Biochemist: The target is an ArsR family transcriptional regulator, possibly just one domain of it, and the binder is a 64-residue minibinder.
Target sequence: MRSASARHPEPIRREPRFRYSLPMASTEDPAPVSADVEALLRNPEGNLEAISETADLFKALATPSRLKMLLVLAHGEATVTHIVESTGLSQPLVSQHLKFLRGLHLVGVNRIGREAYYSLKDDHVAHIILDALAHTVELHEH
Starting binder, our first parent: SDDELAASLRRYLRGFVEGGPEGLMARLIILDNLGNPRIKAIAREYYSERDDEDSREFLAAVEA

A model of the two together, with the target as the first chain:
Amino acid sequence: MRSASARHPEPIRREPRFRYSLPMASTEDPAPVSADVEALLRNPEGNLEAISETADLFKALATPSRLKMLLVLAHGEATVTHIVESTGLSQPLVSQHLKFLRGLHLVGVNRIGREAYYSLKDDHVAHIILDALAHTVELHEH
Amino acid sequence: SDDELAASLRRYLRGFVEGGPEGLMARLIILDNLGNPRIKAIAREYYSERDDEDSREFLAAVEA
């Protein structure tokens, strides 16, 4: 039941409710989170390493050039050349950003012949980026 | 500030395990601050003494 939520958003602290971009014409519930995440919601100090690693993920997203690269990858696999053309960064810099993103497990690579195709690591990464963008765009709706 | 940013970078570069979390955060700071001569100087100081290909490629990208 979405009790006070029907009228909710007062800044409150009963039970912090993470906001998700939901279709306005639907009452679909968000997917349940894992037991480990539920434990963190109840006691954030129970796993400070997970909190720290999550903060590092957001730091990796906090640069427009790197975010543009990730948006290219959210559309589909891309080569370094495609990313260079889409972002305007030099090829050596694009390669270094990709190495960094792979080290954080945000991006994967699949090599076919002489070509390397980069992609977002998983659906979680894609959802984080697209939901953040959707939120930003929706702020500018009248 | 520049002083806080430089201090953070130097702290990450003193991290014990290259390729670990500290090394990744050091590269983040450098890649996000390529217009800062102090940050580039710190990167040159650290990476010019290293002899592995990964460090050479990184420094070359920083200098490009």
Every structure and every verdict here is computed: a structure prediction model's confidence in the interface stands in for binding, and nothing is measured in the lab. First, Leu24Val + Leu28Tyr + Glu57Asn, with two replacements in the binder's helix 2 and one in helix 4. Would this mutant bind the target weaker than the parent, or stronger?

Structural biologist: Weaker, most likely, so the parent stays. The model can't settle on how either version docks, so there are no reliable contacts to explain the prediction. Nor can we tell which of the three replacements matters.

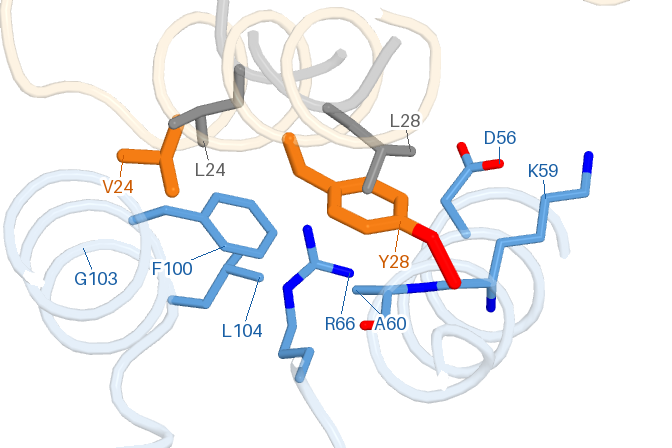
Leu28Tyr and Leu24Val in close-up, old side chains gray, new ones orange, and target residues including Lys59, Phe100, Gly103 and Leu104 blue. These views use one predicted model apiece and draw its polar contacts as dashes; the text follows the consensus of the predictions, so the two can differ.

Biochemist: Take position 28 alone, then. Is the Leu28Phe mutant predicted to be the better binder?

Structural biologist: No, it is predicted worse, and the parent is unchanged. This time a single replacement is responsible: an aromatic ring for a flexible aliphatic chain. The docking is still unresolved on both sides, so the contacts can't say why.

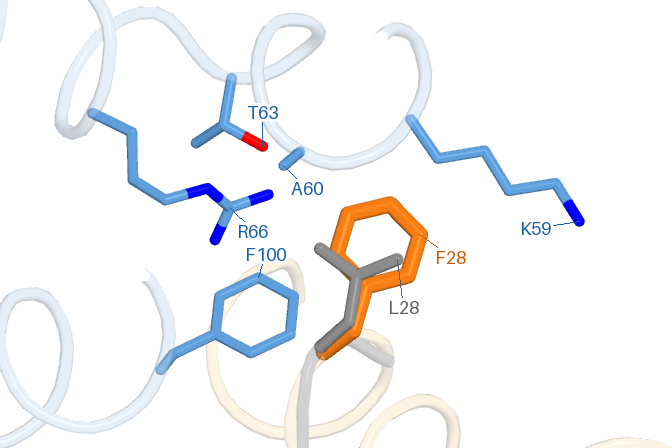
Leu28Phe in close-up, with target residues Lys59, Ala60, Thr63, Arg66 and Phe100.

Biochemist: Over to helix 4 of the binder. Could you give me your verdict on Phe58Leu: a help, a hindrance, or neither?

Structural biologist: Neither, really; predicted binding is about the same, and the parent keeps Phe58. Leucine is also nonpolar, only smaller and without the ring. Neither version gives a docking clear enough to read contacts from.

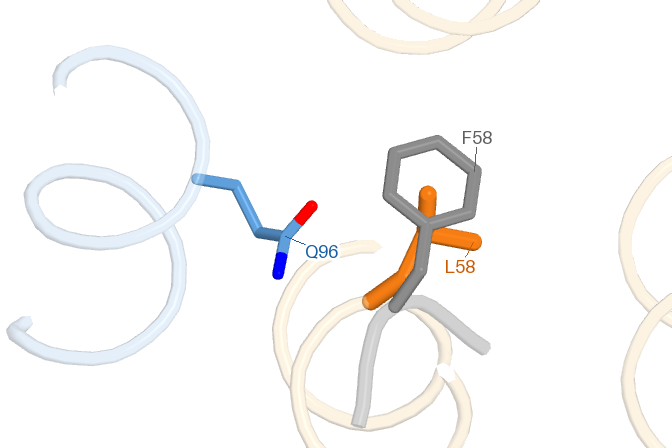
Phe58Leu in close-up, with target residue Gln96.

Biochemist: Same position, different side chain: Phe58Met. Is the binder a worse one after that than the parent is?

Structural biologist: No, it is predicted to bind better, and Met58 goes into the parent. The model now places Met58 against the target's Gln96, where Phe58 had no dependable contact. Methionine is long, flexible and nonpolar, which may let it lie along Gln96 in a way that neither phenylalanine nor the shorter leucine manages.

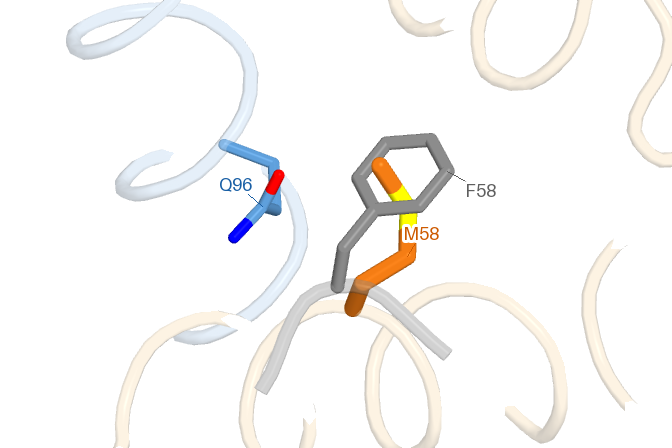
Phe58Met in close-up, with target residue Gln96.

Biochemist: On that new parent, Leu28Phe + Asp54Gly + Met58Leu. Weaker or stronger?

Structural biologist: Much weaker, by the prediction, so the parent stands. In the parent, Leu28 touches the target's Lys59 and Phe100, Asp54 hydrogen-bonds to Gln96 and forms a salt bridge with Lys99, and Met58 covers Gln96. None of this survives in a dependable form. Glycine has no side chain to offer Lys99 a negative charge, which probably hurts, but the three replacements can't be separated.

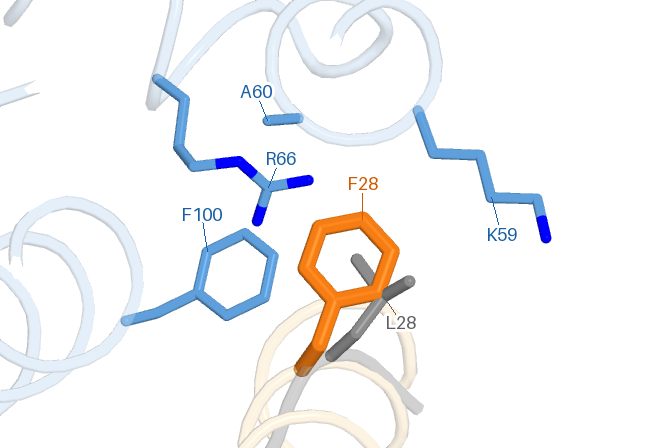
Leu28Phe laid onto the earlier design's pose, with target residues Lys59, Ala60, Arg66 and Phe100.

Biochemist: Next, Glu57Gln + Ala61Gln in helix 4, plus Ala64Ile at the binder's very end. Is this mutant predicted to be the better binder?

Structural biologist: No, it is predicted far worse, and the parent is kept. Glu57 hydrogen-bonds to the target's Ser95 and Gln96, Ala61 sits against Pro92 and Leu93, and Ala64 only grazes Ser90. The mutant has no reliable docking. One plausible factor is size, since glutamine is much bulkier than the alanine at 61, but the blame is shared among three replacements.

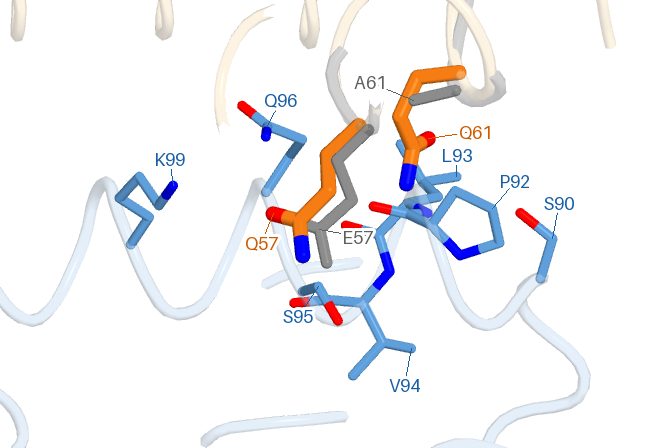
Glu57Gln and Ala61Gln laid onto the earlier design's pose, with target residues including Pro92, Leu93, Ser95, Gln96 and Lys99.

Biochemist: Your verdict on Gly19Asp + Arg27Tyr + Leu28Trp, one replacement in a loop and two in helix 2: help, hindrance, or neither?

Structural biologist: A hindrance, by the prediction; the parent doesn't change. Gly19 has no lasting contact with the target. Arg27 hydrogen-bonds to Gln96 and lies along Lys99 and Phe100, despite sharing a positive charge with Lys99, while Leu28 touches Lys59 and Phe100. With the docking lost, we can't apportion the effect, though two large aromatic rings side by side may be hard to accommodate.

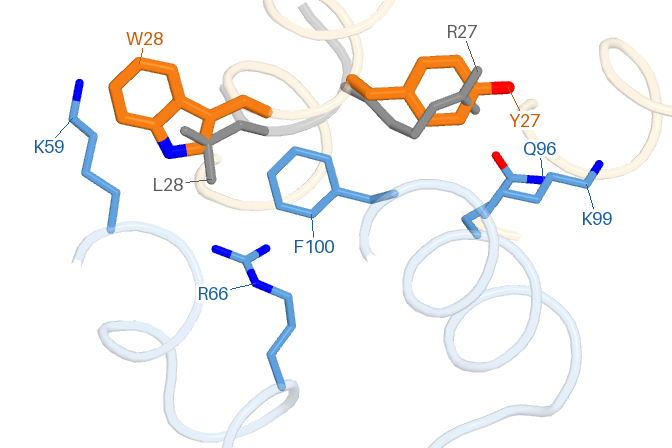
Leu28Trp and Arg27Tyr in close-up, with target residues Lys59, Arg66, Gln96, Lys99 and Phe100.

Biochemist: Leu24Phe + Met58Gln + Ala64Ile. Is it a worse binder than the parent?

Structural biologist: Yes, it is predicted to bind far worse, so the parent remains. Leu24 nestles against the target's Phe100 and Gly103, and Met58 against Gln96; Ala64 makes only a marginal contact with Ser90. The mutant keeps no dependable contacts. Glutamine is more polar than methionine, which may weaken that nonpolar contact, but no single replacement can be blamed.

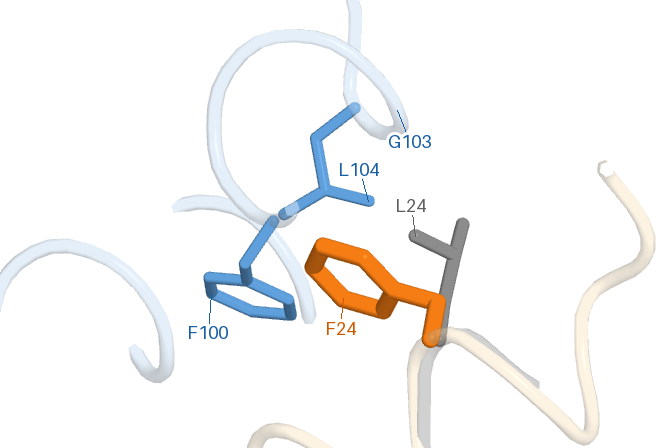
Leu24Phe laid onto the earlier design's pose, with target residues Phe100, Gly103 and Leu104.

Biochemist: Now Leu24Tyr + Leu31Gly, both in helix 2, with Ala61Arg in helix 4. Weaker or stronger?

Structural biologist: Far weaker, most likely, and the parent holds. Leu24 meets Phe100 and Gly103, Leu31 meets Gln96 and His97, and Ala61 meets Pro92 and Leu93. All three contacts go when the docking does. Glycine strips away leucine's whole nonpolar side chain, a likely loss, but again the replacements came together.

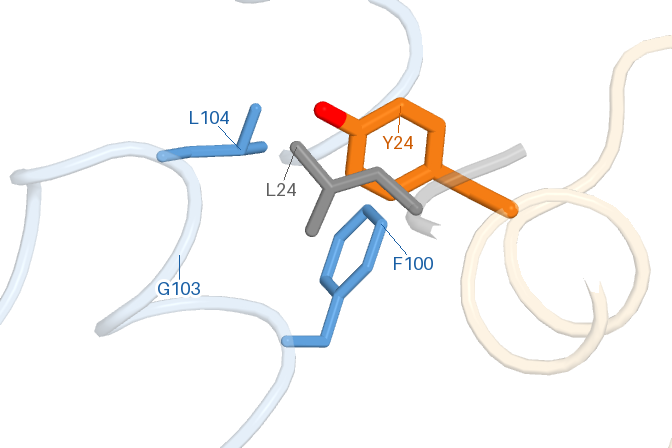
Leu24Tyr in close-up, with target residues Phe100, Gly103 and Leu104.

Biochemist: Tyr12Arg in helix 1, Gly19Asp in the loop and Leu28Gln in helix 2, all together. Is this one predicted to be the better binder?

Structural biologist: Yes, predicted better, and all three replacements join the parent. Positions 12 and 19 have no steady contact with the target before or after. Gln28 keeps Phe100 but gives up Lys59, while the unchanged Glu57 gains a salt bridge with the target's Lys99. That extra pairing of opposite charges may contribute, but which replacement brings the gain is unknown.

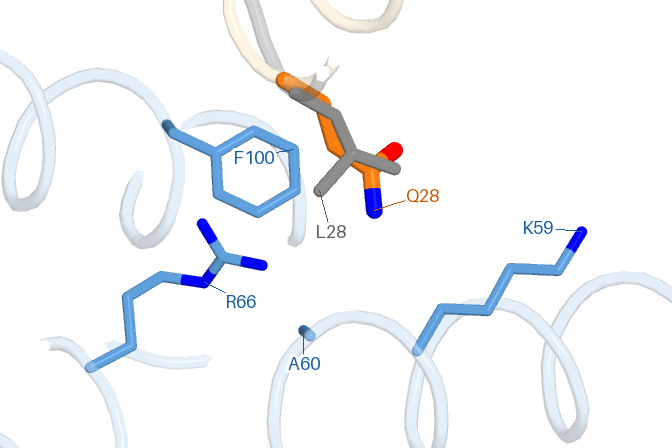
Leu28Gln in close-up, with target residues Lys59, Ala60, Arg66 and Phe100.

Biochemist: Glu22Pro, near the start of helix 2. Help, hindrance, or neither?

Structural biologist: A hindrance, by the prediction, so Glu22 stays in the parent. Neither residue reaches the target, so the contacts don't explain it. Proline does restrict the backbone, and a disturbed helix 2 is one possible reason.

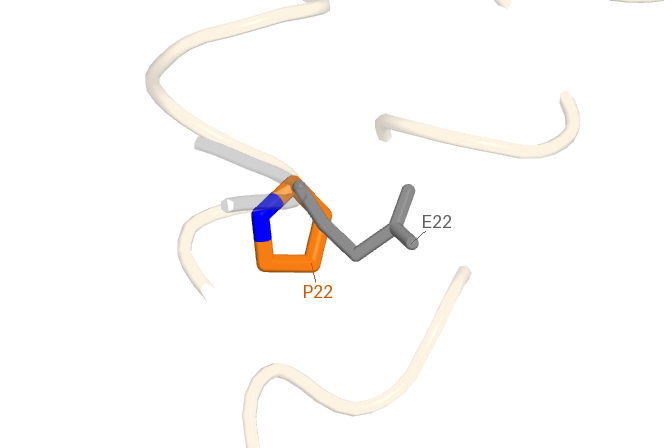
Glu22Pro in close-up, with no target residue near enough to be drawn.

Biochemist: Asp32Asn in helix 2, with Asp54Asn + Met58Val in helix 4. Does this leave a worse binder than the parent?

Structural biologist: Yes, a far worse one, according to the prediction; the parent is retained. Asp32 hydrogen-bonds to the target's Thr63 and forms a salt bridge with Arg66. Asp54 does much the same with Gln96 and Lys99, and Met58 rests on Gln96. Asparagine is close to aspartate in size but uncharged, so losing both salt bridges is a likely cause, with Met58Val as a possible accomplice.

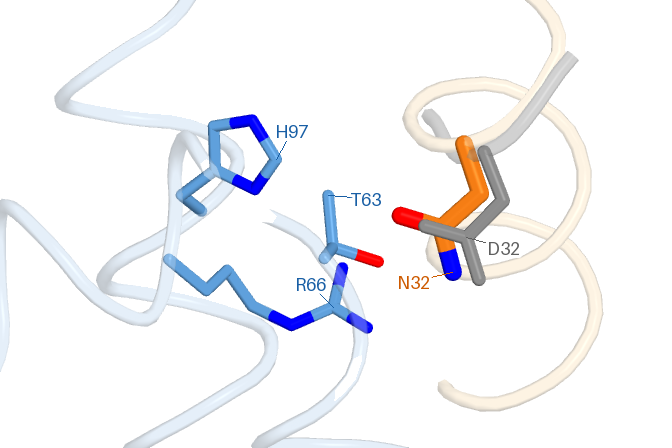
Asp32Asn laid onto the earlier design's pose, with target residues Thr63, Arg66 and His97.

Biochemist: Arg11Ser, in helix 1. Weaker or stronger than the parent?

Structural biologist: Probably neither; the two are predicted roughly equal, and the parent keeps Arg11. Neither side chain has a steady contact with the target, which fits the small effect.

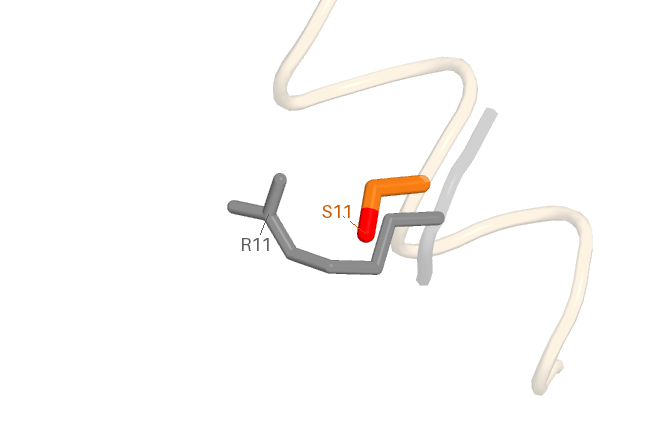
Arg11Ser in close-up, with no target residue near enough to be drawn.

Biochemist: Leu31Tyr, by itself. Is that predicted to be the better binder?

Structural biologist: No, it is predicted far worse, and Leu31 stays. The leucine lies against the target's Gln96 and His97, and with tyrosine the model loses its reliable docking altogether. Tyrosine is larger and carries a polar hydroxyl, so it probably suits this spot poorly. Here the replacement stands alone, so the predicted loss is its own.

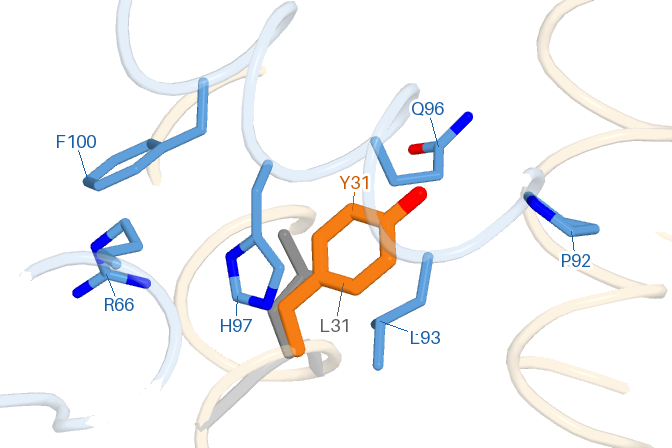
Leu31Tyr laid onto the earlier design's pose, with target residues including Pro92, Leu93, Gln96, His97 and Phe100.

Biochemist: Back to position 28, with Gln28Met. Your verdict?

Structural biologist: Neither a help nor a hindrance, by the prediction, so the parent keeps Gln28. Met28 holds on to Phe100 and adds Lys59. Elsewhere, though, Leu24 loses a contact with Leu104, and Glu57 loses its salt bridge with Lys99. Those gains and losses may roughly cancel.

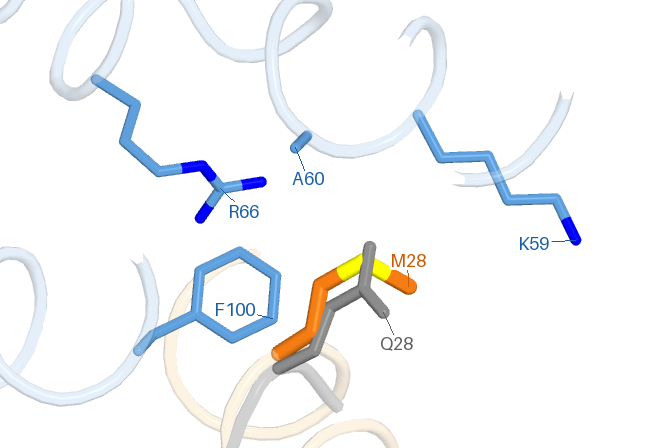
Gln28Met in close-up, with target residues Lys59, Ala60, Arg66 and Phe100.

Biochemist: Tyr47Leu, in helix 3. Is the binder worse for it?

Structural biologist: No, it is predicted to bind better, and Leu47 enters the parent. Yet neither tyrosine nor leucine has a steady contact with the target, so the contacts leave this gain unexplained.

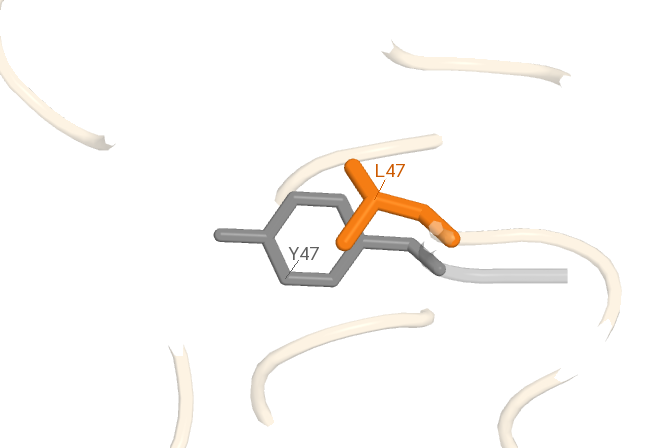
Tyr47Leu in close-up, with no target residue near enough to be drawn.

Biochemist: And Ala61His, in helix 4, alone. Weaker or stronger?

Structural biologist: Far weaker, most likely, so Ala61 stays. The alanine sits against the target's Pro92 and Leu93; with histidine, no trustworthy docking remains. Histidine is bigger and more polar, and there is probably little room for it.

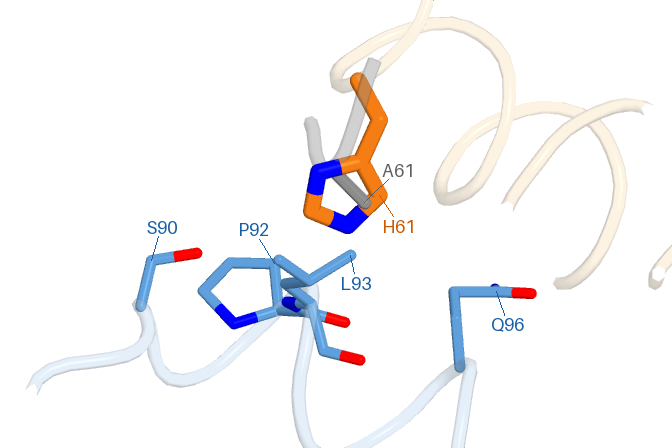
Ala61His in close-up, with target residues Ser90, Pro92, Leu93 and Gln96.

Biochemist: So which design finishes on top?

Structural biologist: The last parent, which carries Tyr12Arg + Gly19Asp + Leu28Gln + Tyr47Leu + Phe58Met. It is predicted to be far better than the starting binder, with a confidently modelled interface.
Final binder: SDDELAASLRRRLRGFVEDGPEGLMARQIILDNLGNPRIKAIAREYLSERDDEDSREMLAAVEA

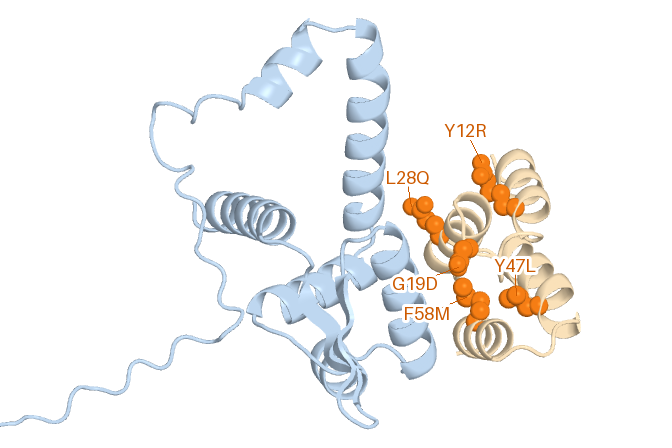
The whole final complex, target pale blue and binder pale orange, with the side chains that differ from the start as orange spheres.

Biochemist: What does this target want from a binder, then?

Structural biologist: The predictions favor two binder helices, 2 and 4, sharing the work. In helix 2, Leu31 should stay a leucine against Gln96 and His97; tyrosine alone is predicted to be very costly. Leu24 fills a nonpolar spot by Phe100, Gly103 and Leu104, and valine, phenylalanine and tyrosine there appear only in losing combinations. Position 28 accepts glutamine or methionine about equally, while aromatic rings do poorly, phenylalanine even by itself. Arg27 reaches Gln96, Lys99 and Phe100.

Biochemist: And the charges?

Structural biologist: The target offers positive charge at Arg66 and Lys99, so acids suit it: Asp32 for Arg66, Asp54 and Glu57 for Lys99. Neutral replacements at these positions always sit in losing groups, which is suggestive rather than proof. In helix 4, methionine is favored at 58, over Gln96. Ala60 and Ala61 lie close to Pro92, and at 61 the side chain should stay small, since histidine alone is predicted to undo the interface. Away from the contacts, avoid proline at 22, and remember that Tyr47Leu is predicted to help for reasons the interface doesn't show.